Client: The target is the DAC domain of DNA integrity scanning protein DisA from Acetivibrio thermocellus: DDEIIEVLRMMAPGTSLREGLDNILLARTGALIVIGDSEKVLSLVDGGFYINKDYTPAHIYELAKMDGAIILSKDLKKILYANALLVPDTSIPTAETGTRHKTADRVAKQTGEVVVSISQRRNIITIYMGSRKYILRET

The starting antibody Fv, with heavy (HC) and light (LC) chains each numbered sequentially: VH: QVQLQESGPGLVKPSQTLSLTCSFSGFSVSSSEYTPGWIRQPSGKGLEWLAHIYSSGKARYNPSLKSRLTISKDTSKNQVSLKITSVTAADTAVYFCARTYIYERNIDSWGQGTLVTVSS VL: DIQMTQSTSSLSASVGDRVTITCRASQSIGGGLNWYQQKPGKAVKLLIYWASNLQSGVPSRFSGSGSGTDYTLTISSLQQEDFATYFCQQAYRIYTTFGQGTKLEIK

The two are predicted to dock like this:
Amino acid sequence: DDEIIEVLRMMAPGTSLREGLDNILLARTGALIVIGDSEKVLSLVDGGFYINKDYTPAHIYELAKMDGAIILSKDLKKILYANALLVPDTSIPTAETGTRHKTADRVAKQTGEVVVSISQRRNIITIYMGSRKYILRET
Amino acid sequence: QVQLQESGPGLVKPSQTLSLTCSFSGFSVSSSEYTPGWIRQPSGKGLEWLAHIYSSGKARYNPSLKSRLTISKDTSKNQVSLKITSVTAADTAVYFCARTYIYERNIDSWGQGTLVTVSS
Amino acid sequence: DIQMTQSTSSLSASVGDRVTITCRASQSIGGGLNWYQQKPGKAVKLLIYWASNLQSGVPSRFSGSGSGTDYTLTISSLQQEDFATYFCQQAYRIYTTFGQGTKLEIK
Repeated sequence: DDEIIEVLRMMAPGTSLREGLDNILLARTGALIVIGDSEKVLSLVDGGFYINKDYTPAHIYELAKMDGAIILSKDLKKILYANALLVPDTSIPTAETGTRHKTADRVAKQTGEVVVSISQRRNIITIYMGSRKYILRET
Repeated sequence: QVQLQESGPGLVKPSQTLSLTCSFSGFSVSSSEYTPGWIRQPSGKGLEWLAHIYSSGKARYNPSLKSRLTISKDTSKNQVSLKITSVTAADTAVYFCARTYIYERNIDSWGQGTLVTVSS
Repeated sequence: DIQMTQSTSSLSASVGDRVTITCRASQSIGGGLNWYQQKPGKAVKLLIYWASNLQSGVPSRFSGSGSGTDYTLTISSLQQEDFATYFCQQAYRIYTTFGQGTKLEIK
């Protein structure tokens, strides 16, 4: 529960991360974002561009226009990868139906890192954390 | 200061299993920043990546050889091993152990290599 | 999957020459290109990582450039110790592949 409070704090309205997520949501481009650069995450990345660029809302907005995933450092200071193909173990069960959401759920379960999926169709932000799922709604 | 030393049989008969071991000093095979691995070079030919292993024990293999390769590590001995089953003359090569930086995937340290010949 | 081609298998040059070695990928690799030096009886040495970054301890006469599918390694003034075989490697995919090598021989 302390862990989820910190996750929700990093995405609270007014934070730099939330600004970036909201910009992506409003642009209807969708996104798949992993927060954490542990070996468990990096071992699931095949392809993509290693860019190691400072995080800003503007940078993540532009990078989300590409297909694939964005990998952020755990401290949220860097964008490490963009356009990444995440290849989680497909035997990990998921109740999700869309490919982006299935991948997000599996990566979160497999790695224990926070994974954010932004649905361009439903206009929602979904947070995956281990086996837990949280939906951020528009206000 | 990182040193890598390959140890292998020198000669292996066809259809047998080739076993190689790499001993590391100045570096722990438990590091989460580097993946120890193996690369080979047949005589007069290019380098061929074989496998690497993460600190978690997860392994990745060259897809063309995956069914015949097993990489493992022994943290107590600070060693990484490679097995290749059902060898043929095509497996004759110099075998290098190496370590790869997990972020940029550059191979920053290599062993000197050990020749393995597959011959009856 | 991603094939790396070094079109020149052997290159002769003299001490002091500027030497360029080329490497082409079968698809864009996003700058994920490393260069290595191999000498007989010695451990392979990393020179350049991610197209243009000079590895610590490598002389500044070595440089790398390129993007997309086309990459080059340049030695600005060839020294006696630089004759060796040079390999490129795509590090874009986990399943990494190497070029065939370019042997640099001194005239």

Consultant: All structures and binding effects here are computed, so they are plausible estimates rather than measurements.

Client: Do HC S32M, Y54R, I102H and LC R93H make a better binder? On the target, HC Ser32 grazes Glu39, HC Tyr54 contacts Glu39 and Ser43, HC Ile102 contacts Glu39 and Leu42, and LC Arg93 salt-bridges Asp46.

Consultant: No, a far poorer one is predicted, with no reliable placement. No single swap can be blamed.

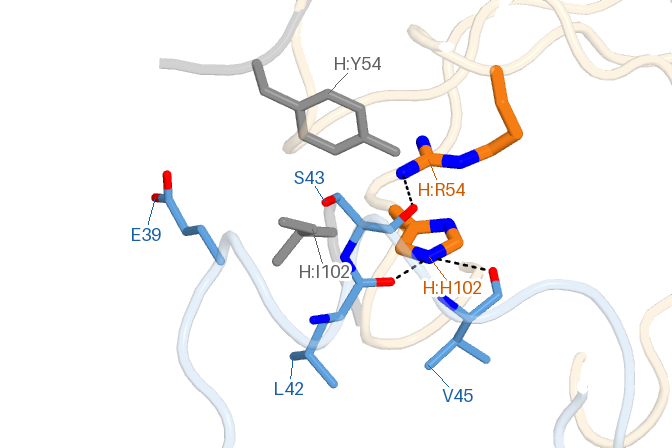
HC I102H and Y54R near Glu39, Leu42 and Ser43, with old side chains gray, new ones orange and target residues blue. In every panel, a dashed line is a polar contact in that particular model; the description keeps to bonds found in a majority of the models.

Client: In CDR-H3, HC Tyr103 hydrogen-bonds target Asp37 and Tyr81, and HC Arg105 the target's Val45 backbone. Is Y103K with R105Q a downgrade?

Consultant: Yes, a large predicted downgrade. Docking becomes uncertain, perhaps because two anchors change together.

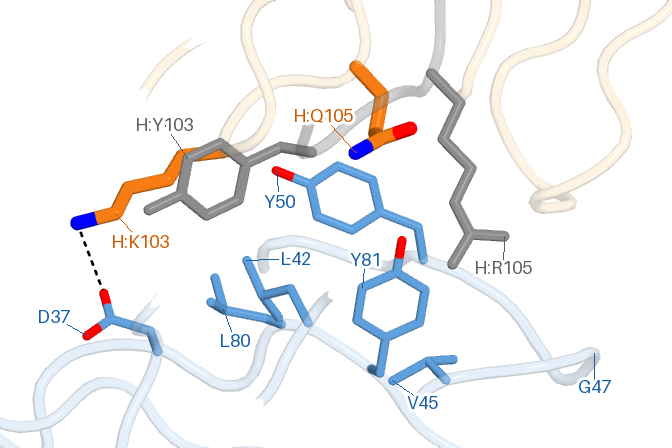
HC Y103K and R105Q near target Asp37 and Val45.

Client: Explain what HC K58Y does. This CDR-H2 lysine only brushes target Ser43, Leu44 and Gln110.

Consultant: It greatly enhances predicted binding and becomes the baseline. The tyrosine makes no lasting contact, but HC Arg105 gains a bond to the target's Leu42 backbone, so the benefit may be indirect.

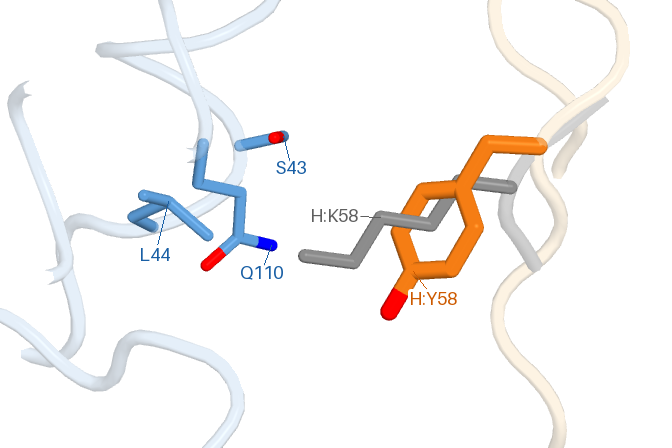
HC K58Y near target Ser43, Leu44 and Gln110.

Client: Which way would LC I94Q move binding? This CDR-L3 isoleucine lies against target Val45 and Asp46.

Consultant: Sharply downward, in the prediction. Glutamine bonds to the target backbone at Leu42, Ser43 and Val45, while HC Arg105 loses its Leu42 bond. The new bonds may not repay burying a polar group here.

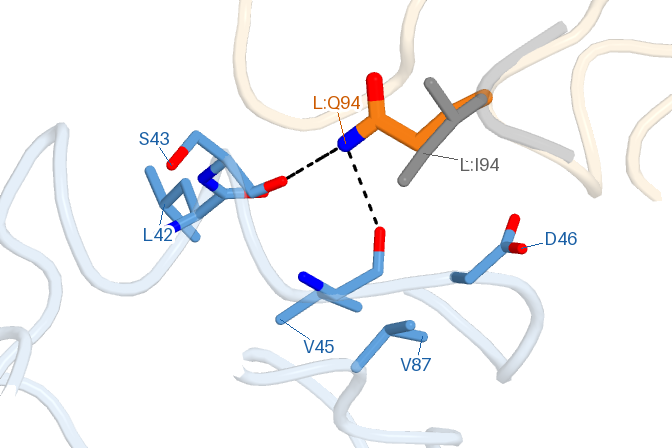
LC I94Q near target Leu42, Val45 and Asp46.

Client: Are HC R60Y, Y103K, E104L and R105Q likely to strengthen binding? Besides those CDR-H3 anchors, they replace HC Arg60, bonded to the target's Ser43 backbone, and HC Glu104, against target Tyr50.

Consultant: No, they are expected to weaken it slightly. HC Tyr60 and Leu104 preserve those contacts and HC Lys103 salt-bridges target Asp37, but HC Gln105 loses the backbone bonds, a possible cost.

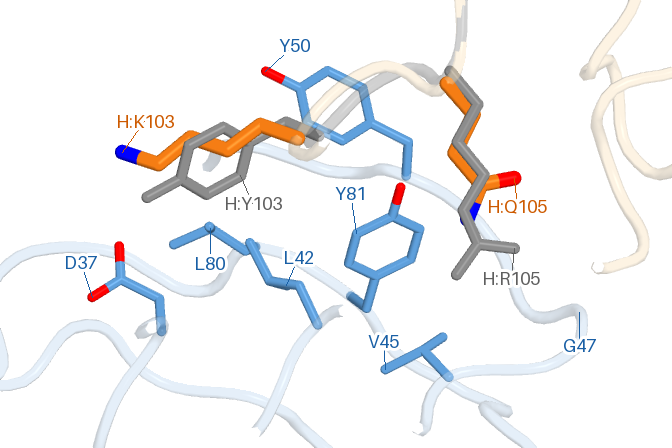
HC Y103K and R105Q near target Asp37 and Leu42.

Client: Does binding improve with HC S31E and LC Y92F? The CDR-H1 serine grazes target Glu39; the CDR-L3 tyrosine covers target Gly47 and Gly48.

Consultant: No, modelled binding declines steeply. Phenylalanine keeps the glycine contacts, while glutamate finds no partner. Repulsion from target Glu39 is possible, though neither swap is isolated.

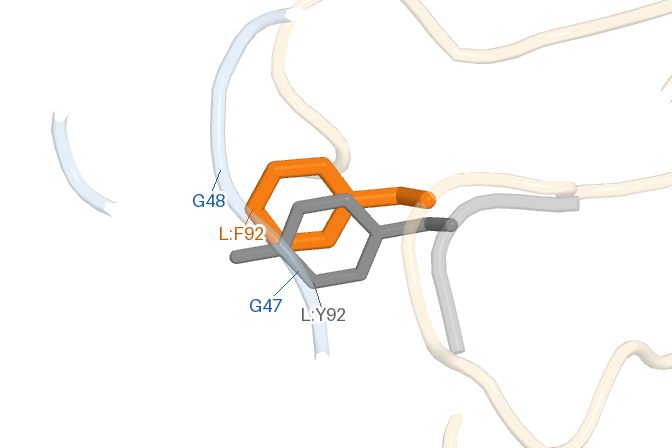
LC Y92F near target Gly47 and Gly48.

Client: Is the variant with HC R60H, Y103M and LC R93M, I94W a better binder? The old HC residues hold target Ser43 and Asp37, and both LC residues hold target Asp46.

Consultant: No, it is predicted to be much poorer, without a settled binding position. Removing partners of both aspartates may contribute.

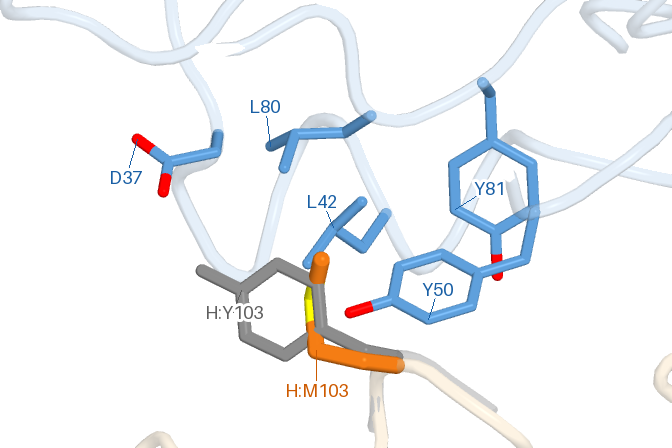
HC Y103M near target Asp37, Leu42 and Tyr50.

Client: Are HC S55R, Y103H, E104M and LC I94Y a downgrade? HC Ser55 hydrogen-bonds target Glu39, both CDR-H3 residues touch target Tyr50, and LC Ile94 meets target Asp46.

Consultant: Yes, a severe computed downgrade. No dependable complex emerges; bulkier residues at HC 55 and LC 94 might crowd the interface.

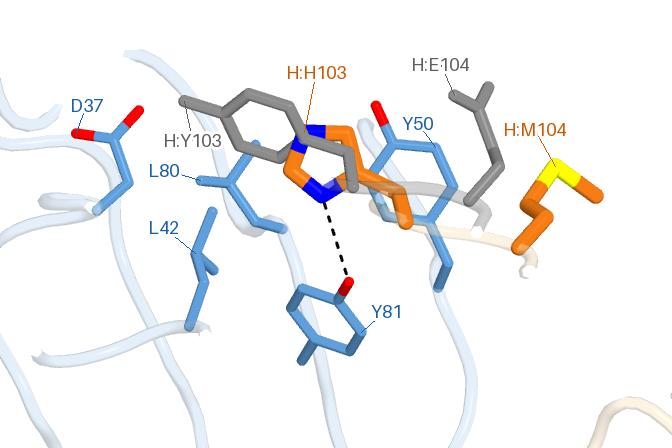
HC Y103H and E104M near target Asp37 and Tyr50.

Client: Explain the effect of LC Y92Q, which removes the ring lying on target Gly47 and Gly48.

Consultant: It badly impairs predicted binding and leaves the placement unresolved. Glycines expose their backbone, which probably suits a flat ring better than a flexible amide.

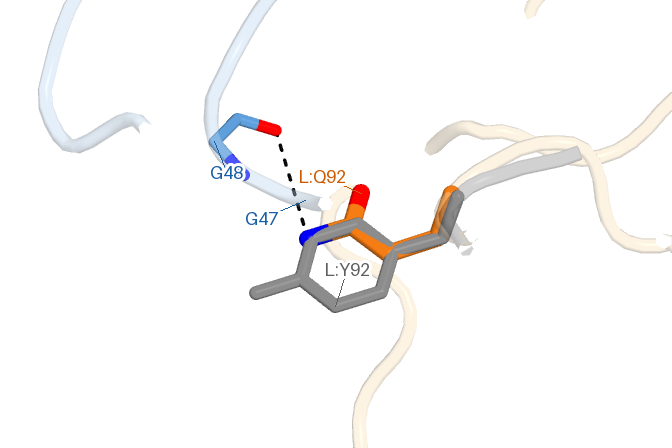
LC Y92Q near target Gly47 and Gly48.

Client: Where would HC S32E, Y54F, Y103R and R105Q move binding? The first two positions border target Glu39; the others bond to target Asp37, Leu42 and Val45.

Consultant: Predicted binding stays about level. HC Phe54 keeps the ring contacts, and HC Arg103 salt-bridges target Asp37, perhaps offsetting the bonds lost at HC 105.

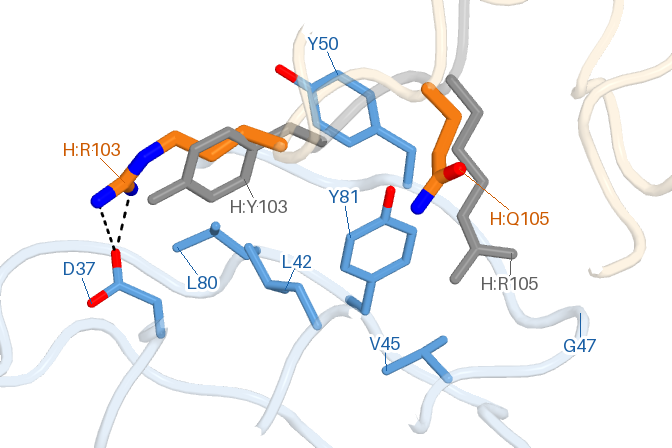
HC Y103R and R105Q near target Asp37 and Tyr81.

Client: Are HC S56I, Y103K, R105N and LC Y92F likely to strengthen binding? HC Ser56 skims target Glu39; the others hold target Asp37, Val45 and Gly47, respectively.

Consultant: No, they are expected to weaken it greatly. Without a trustworthy structure, contacts cannot explain why.

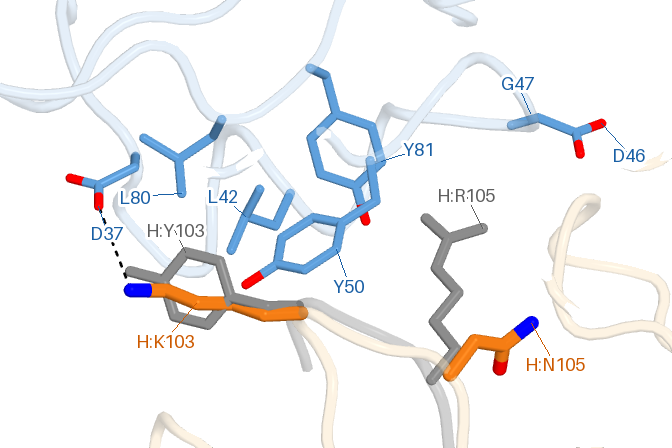
HC Y103K and R105N near target Asp37 and Tyr50.

Client: Does binding improve with HC Y58K, Y103K, R105N and LC Y92F? The same three anchors change, along with HC Tyr58, which lacks a steady partner.

Consultant: Yes, predicted binding improves slightly, giving a new baseline. The binder shifts: HC Lys58 bonds to the target's Ser43 backbone, HC Lys103 salt-bridges target Asp37, and HC Asn105 meets target Tyr50. LC Phe92 moves to target Phe49 and Tyr50, while LC Arg93 loses its salt bridge. The previous variant differs only in having HC Ile56 and Tyr58, implicating one or both in its decline.

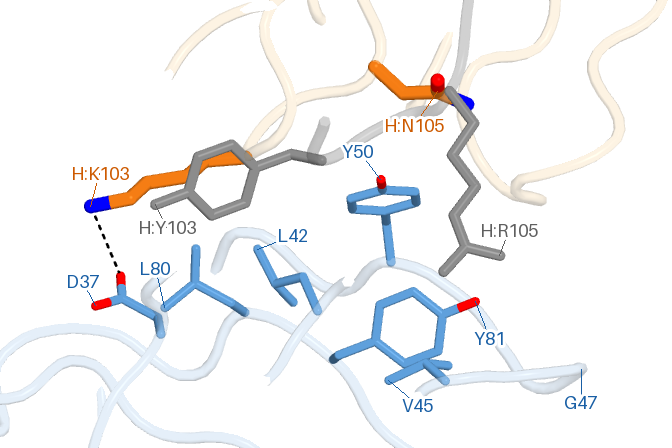
HC Y103K and R105N near target Asp37, Tyr50 and Leu80.

Client: Do LC A91S and I94Q make a better binder? The alanine grazes target Tyr50; the isoleucine now contacts target Val45 and Tyr81.

Consultant: No, they are predicted to be on par with the baseline. Serine changes little, and glutamine bonds to the target backbone at Val45 and Gly47. The shifted arrangement may accommodate glutamine better.

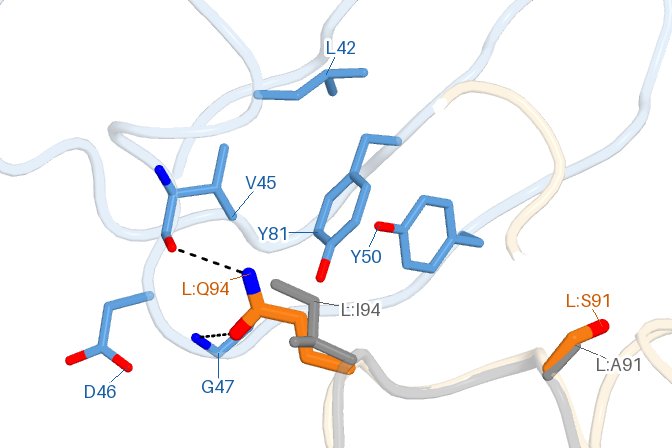
LC I94Q and A91S near target Val45, Gly47 and Tyr50.

Client: Are HC T35M, Y101D and LC I94Q, Y95H a downgrade? The old HC residues make little contact, LC Ile94 touches target Tyr81, and LC Tyr95 hydrogen-bonds target Asp46.

Consultant: Yes, a major predicted downgrade. Glutamine bonds as before, but histidine loses the Asp46 contact. That loss, or extra negative charge facing an acidic site, could contribute.

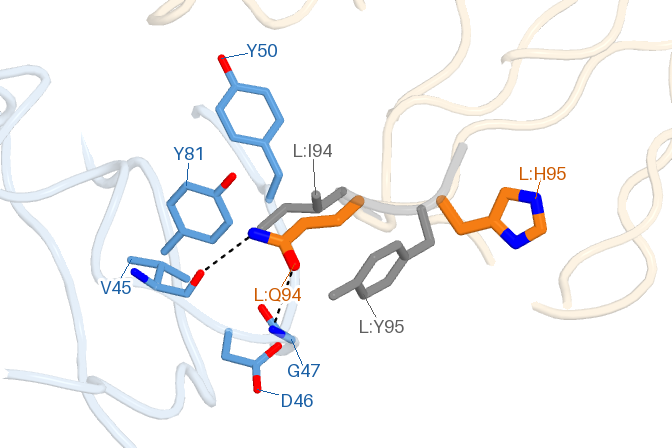
LC I94Q and Y95H near target Val45 and Asp46.

Client: Explain what HC R60H does. This CDR-H2 arginine now bonds to the target backbone at Ser43 and Val45.

Consultant: It probably impairs binding, though the prediction is uncertain. Histidine keeps only the Val45 bond, perhaps for lack of reach, and HC Lys58 also releases target Ser43.

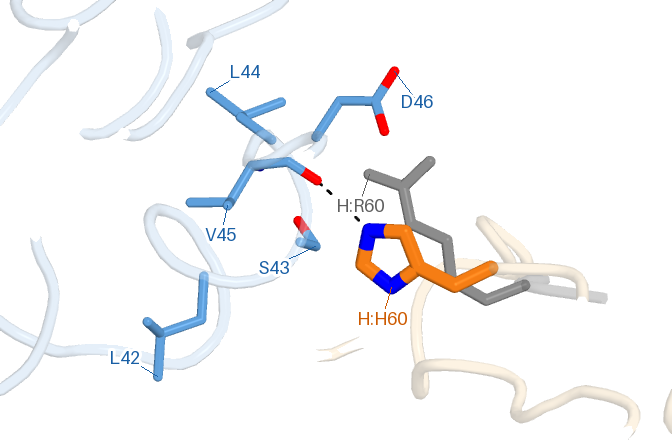
HC R60H near target Ser43 and Val45.

Client: In what direction would LC W50L move binding? This CDR-L2 tryptophan spans target Tyr50, Ile51 and Asn52.

Consultant: Far downward, as modelled. Leucine reaches only target Tyr50 and the binder shifts, suggesting that this stretch needs a broad ring.

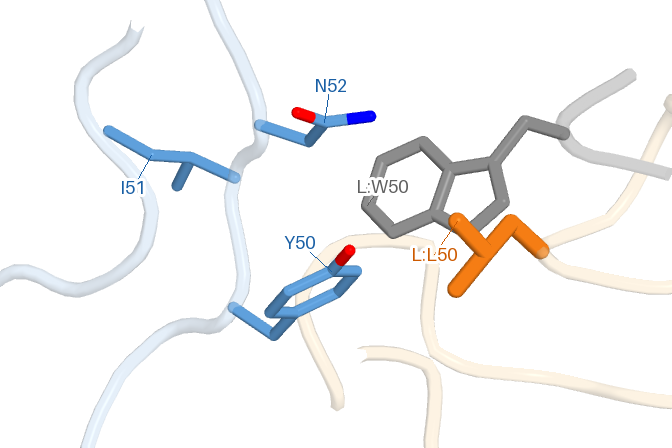
LC W50L near target Tyr50, Ile51 and Asn52.

Client: Is HC Y54Q likely to strengthen binding? This CDR-H2 tyrosine rests on the target helix at Glu39 and Ser43.

Consultant: No, much weaker binding is predicted, with no clear docking. Since phenylalanine is tolerated in an earlier combination, the ring probably matters more than the hydroxyl.

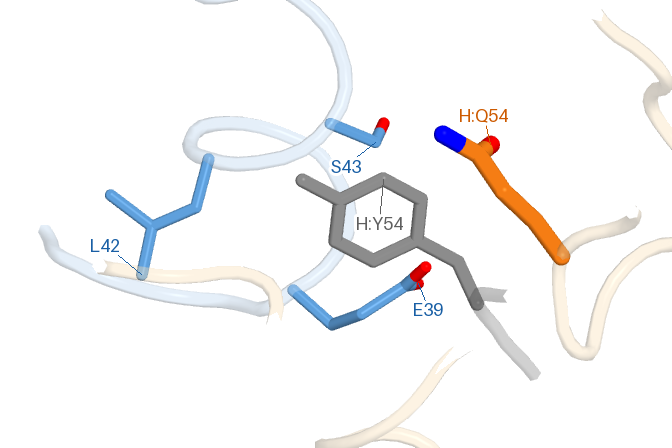
HC Y54Q near target Glu39, Leu42 and Ser43.

Client: Does binding improve with HC S32N, R60L and LC A91L, I94F? In order, the old residues touch target Glu39, Ser43 and Val45, Tyr50 faintly, and Val45 and Tyr81.

Consultant: No, computed binding declines heavily, leaving no convincing complex. Lost arginine bonds or crowding around CDR-L3 could be responsible.

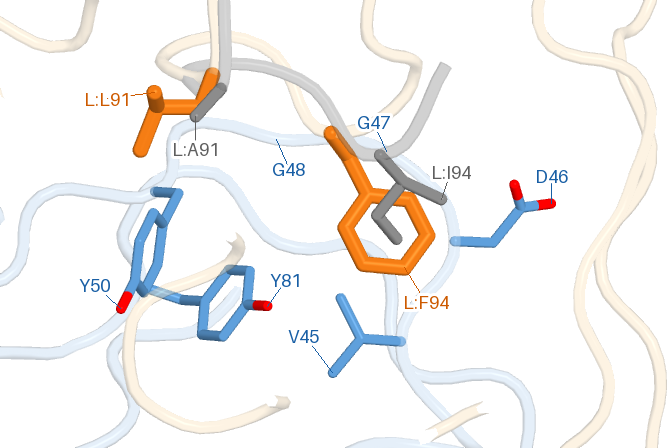
LC I94F and A91L near target Val45, Tyr50 and Tyr81.

Client: Do HC I102L and LC G31D make a better binder? The isoleucine contacts target Glu39, Leu42 and Tyr50; the CDR-L1 glycine has no stable contact.

Consultant: Yes, a better binder is predicted, and both swaps stay. Leucine retains those contacts, while aspartate salt-bridges target Lys53. That charge pair is a plausible cause, although the swaps come together.

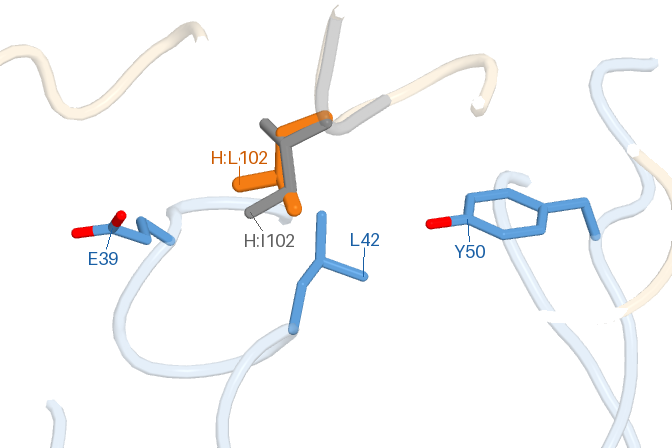
HC I102L near target Glu39, Leu42 and Tyr50.

Client: Which design is best overall?

Consultant: This last variant, predicted to bind far better than the start. It carries HC I102L, Y103K and R105N plus LC G31D and Y92F, with HC 58 back to lysine: VH: QVQLQESGPGLVKPSQTLSLTCSFSGFSVSSSEYTPGWIRQPSGKGLEWLAHIYSSGKARYNPSLKSRLTISKDTSKNQVSLKITSVTAADTAVYFCARTYLKENNIDSWGQGTLVTVSS VL: DIQMTQSTSSLSASVGDRVTITCRASQSIGDGLNWYQQKPGKAVKLLIYWASNLQSGVPSRFSGSGSGTDYTLTISSLQQEDFATYFCQQAFRIYTTFGQGTKLEIK

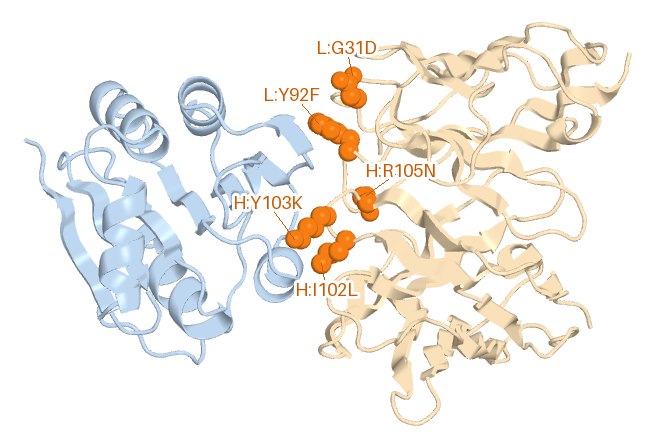
The final complex, with the target pale blue, the binder pale orange and side chains differing from the start as orange spheres.

Client: What does this target want from a binder?

Consultant: The predictions favor aromatic rings at three positions: HC 54 against the target helix, LC 50 across target Tyr50 to Asn52, and LC 92 along the target's Gly47 to Tyr50 loop. They also favor an aliphatic HC 102 against target Leu42, a small hydrogen-bonding HC 55 beside target Glu39, and probably a long donor at HC 60 to reach the target backbone.

Complementary charges feature too, with HC Lys103 facing target Asp37 and LC Asp31 facing target Lys53, though neither is assessed alone and the lysine's outcome depends on its companions. Above all, the predictions favor avoiding nonaromatic replacements for those three rings, and caution in removing several polar anchors at once or trading hydrophobic packing for extra hydrogen bonds.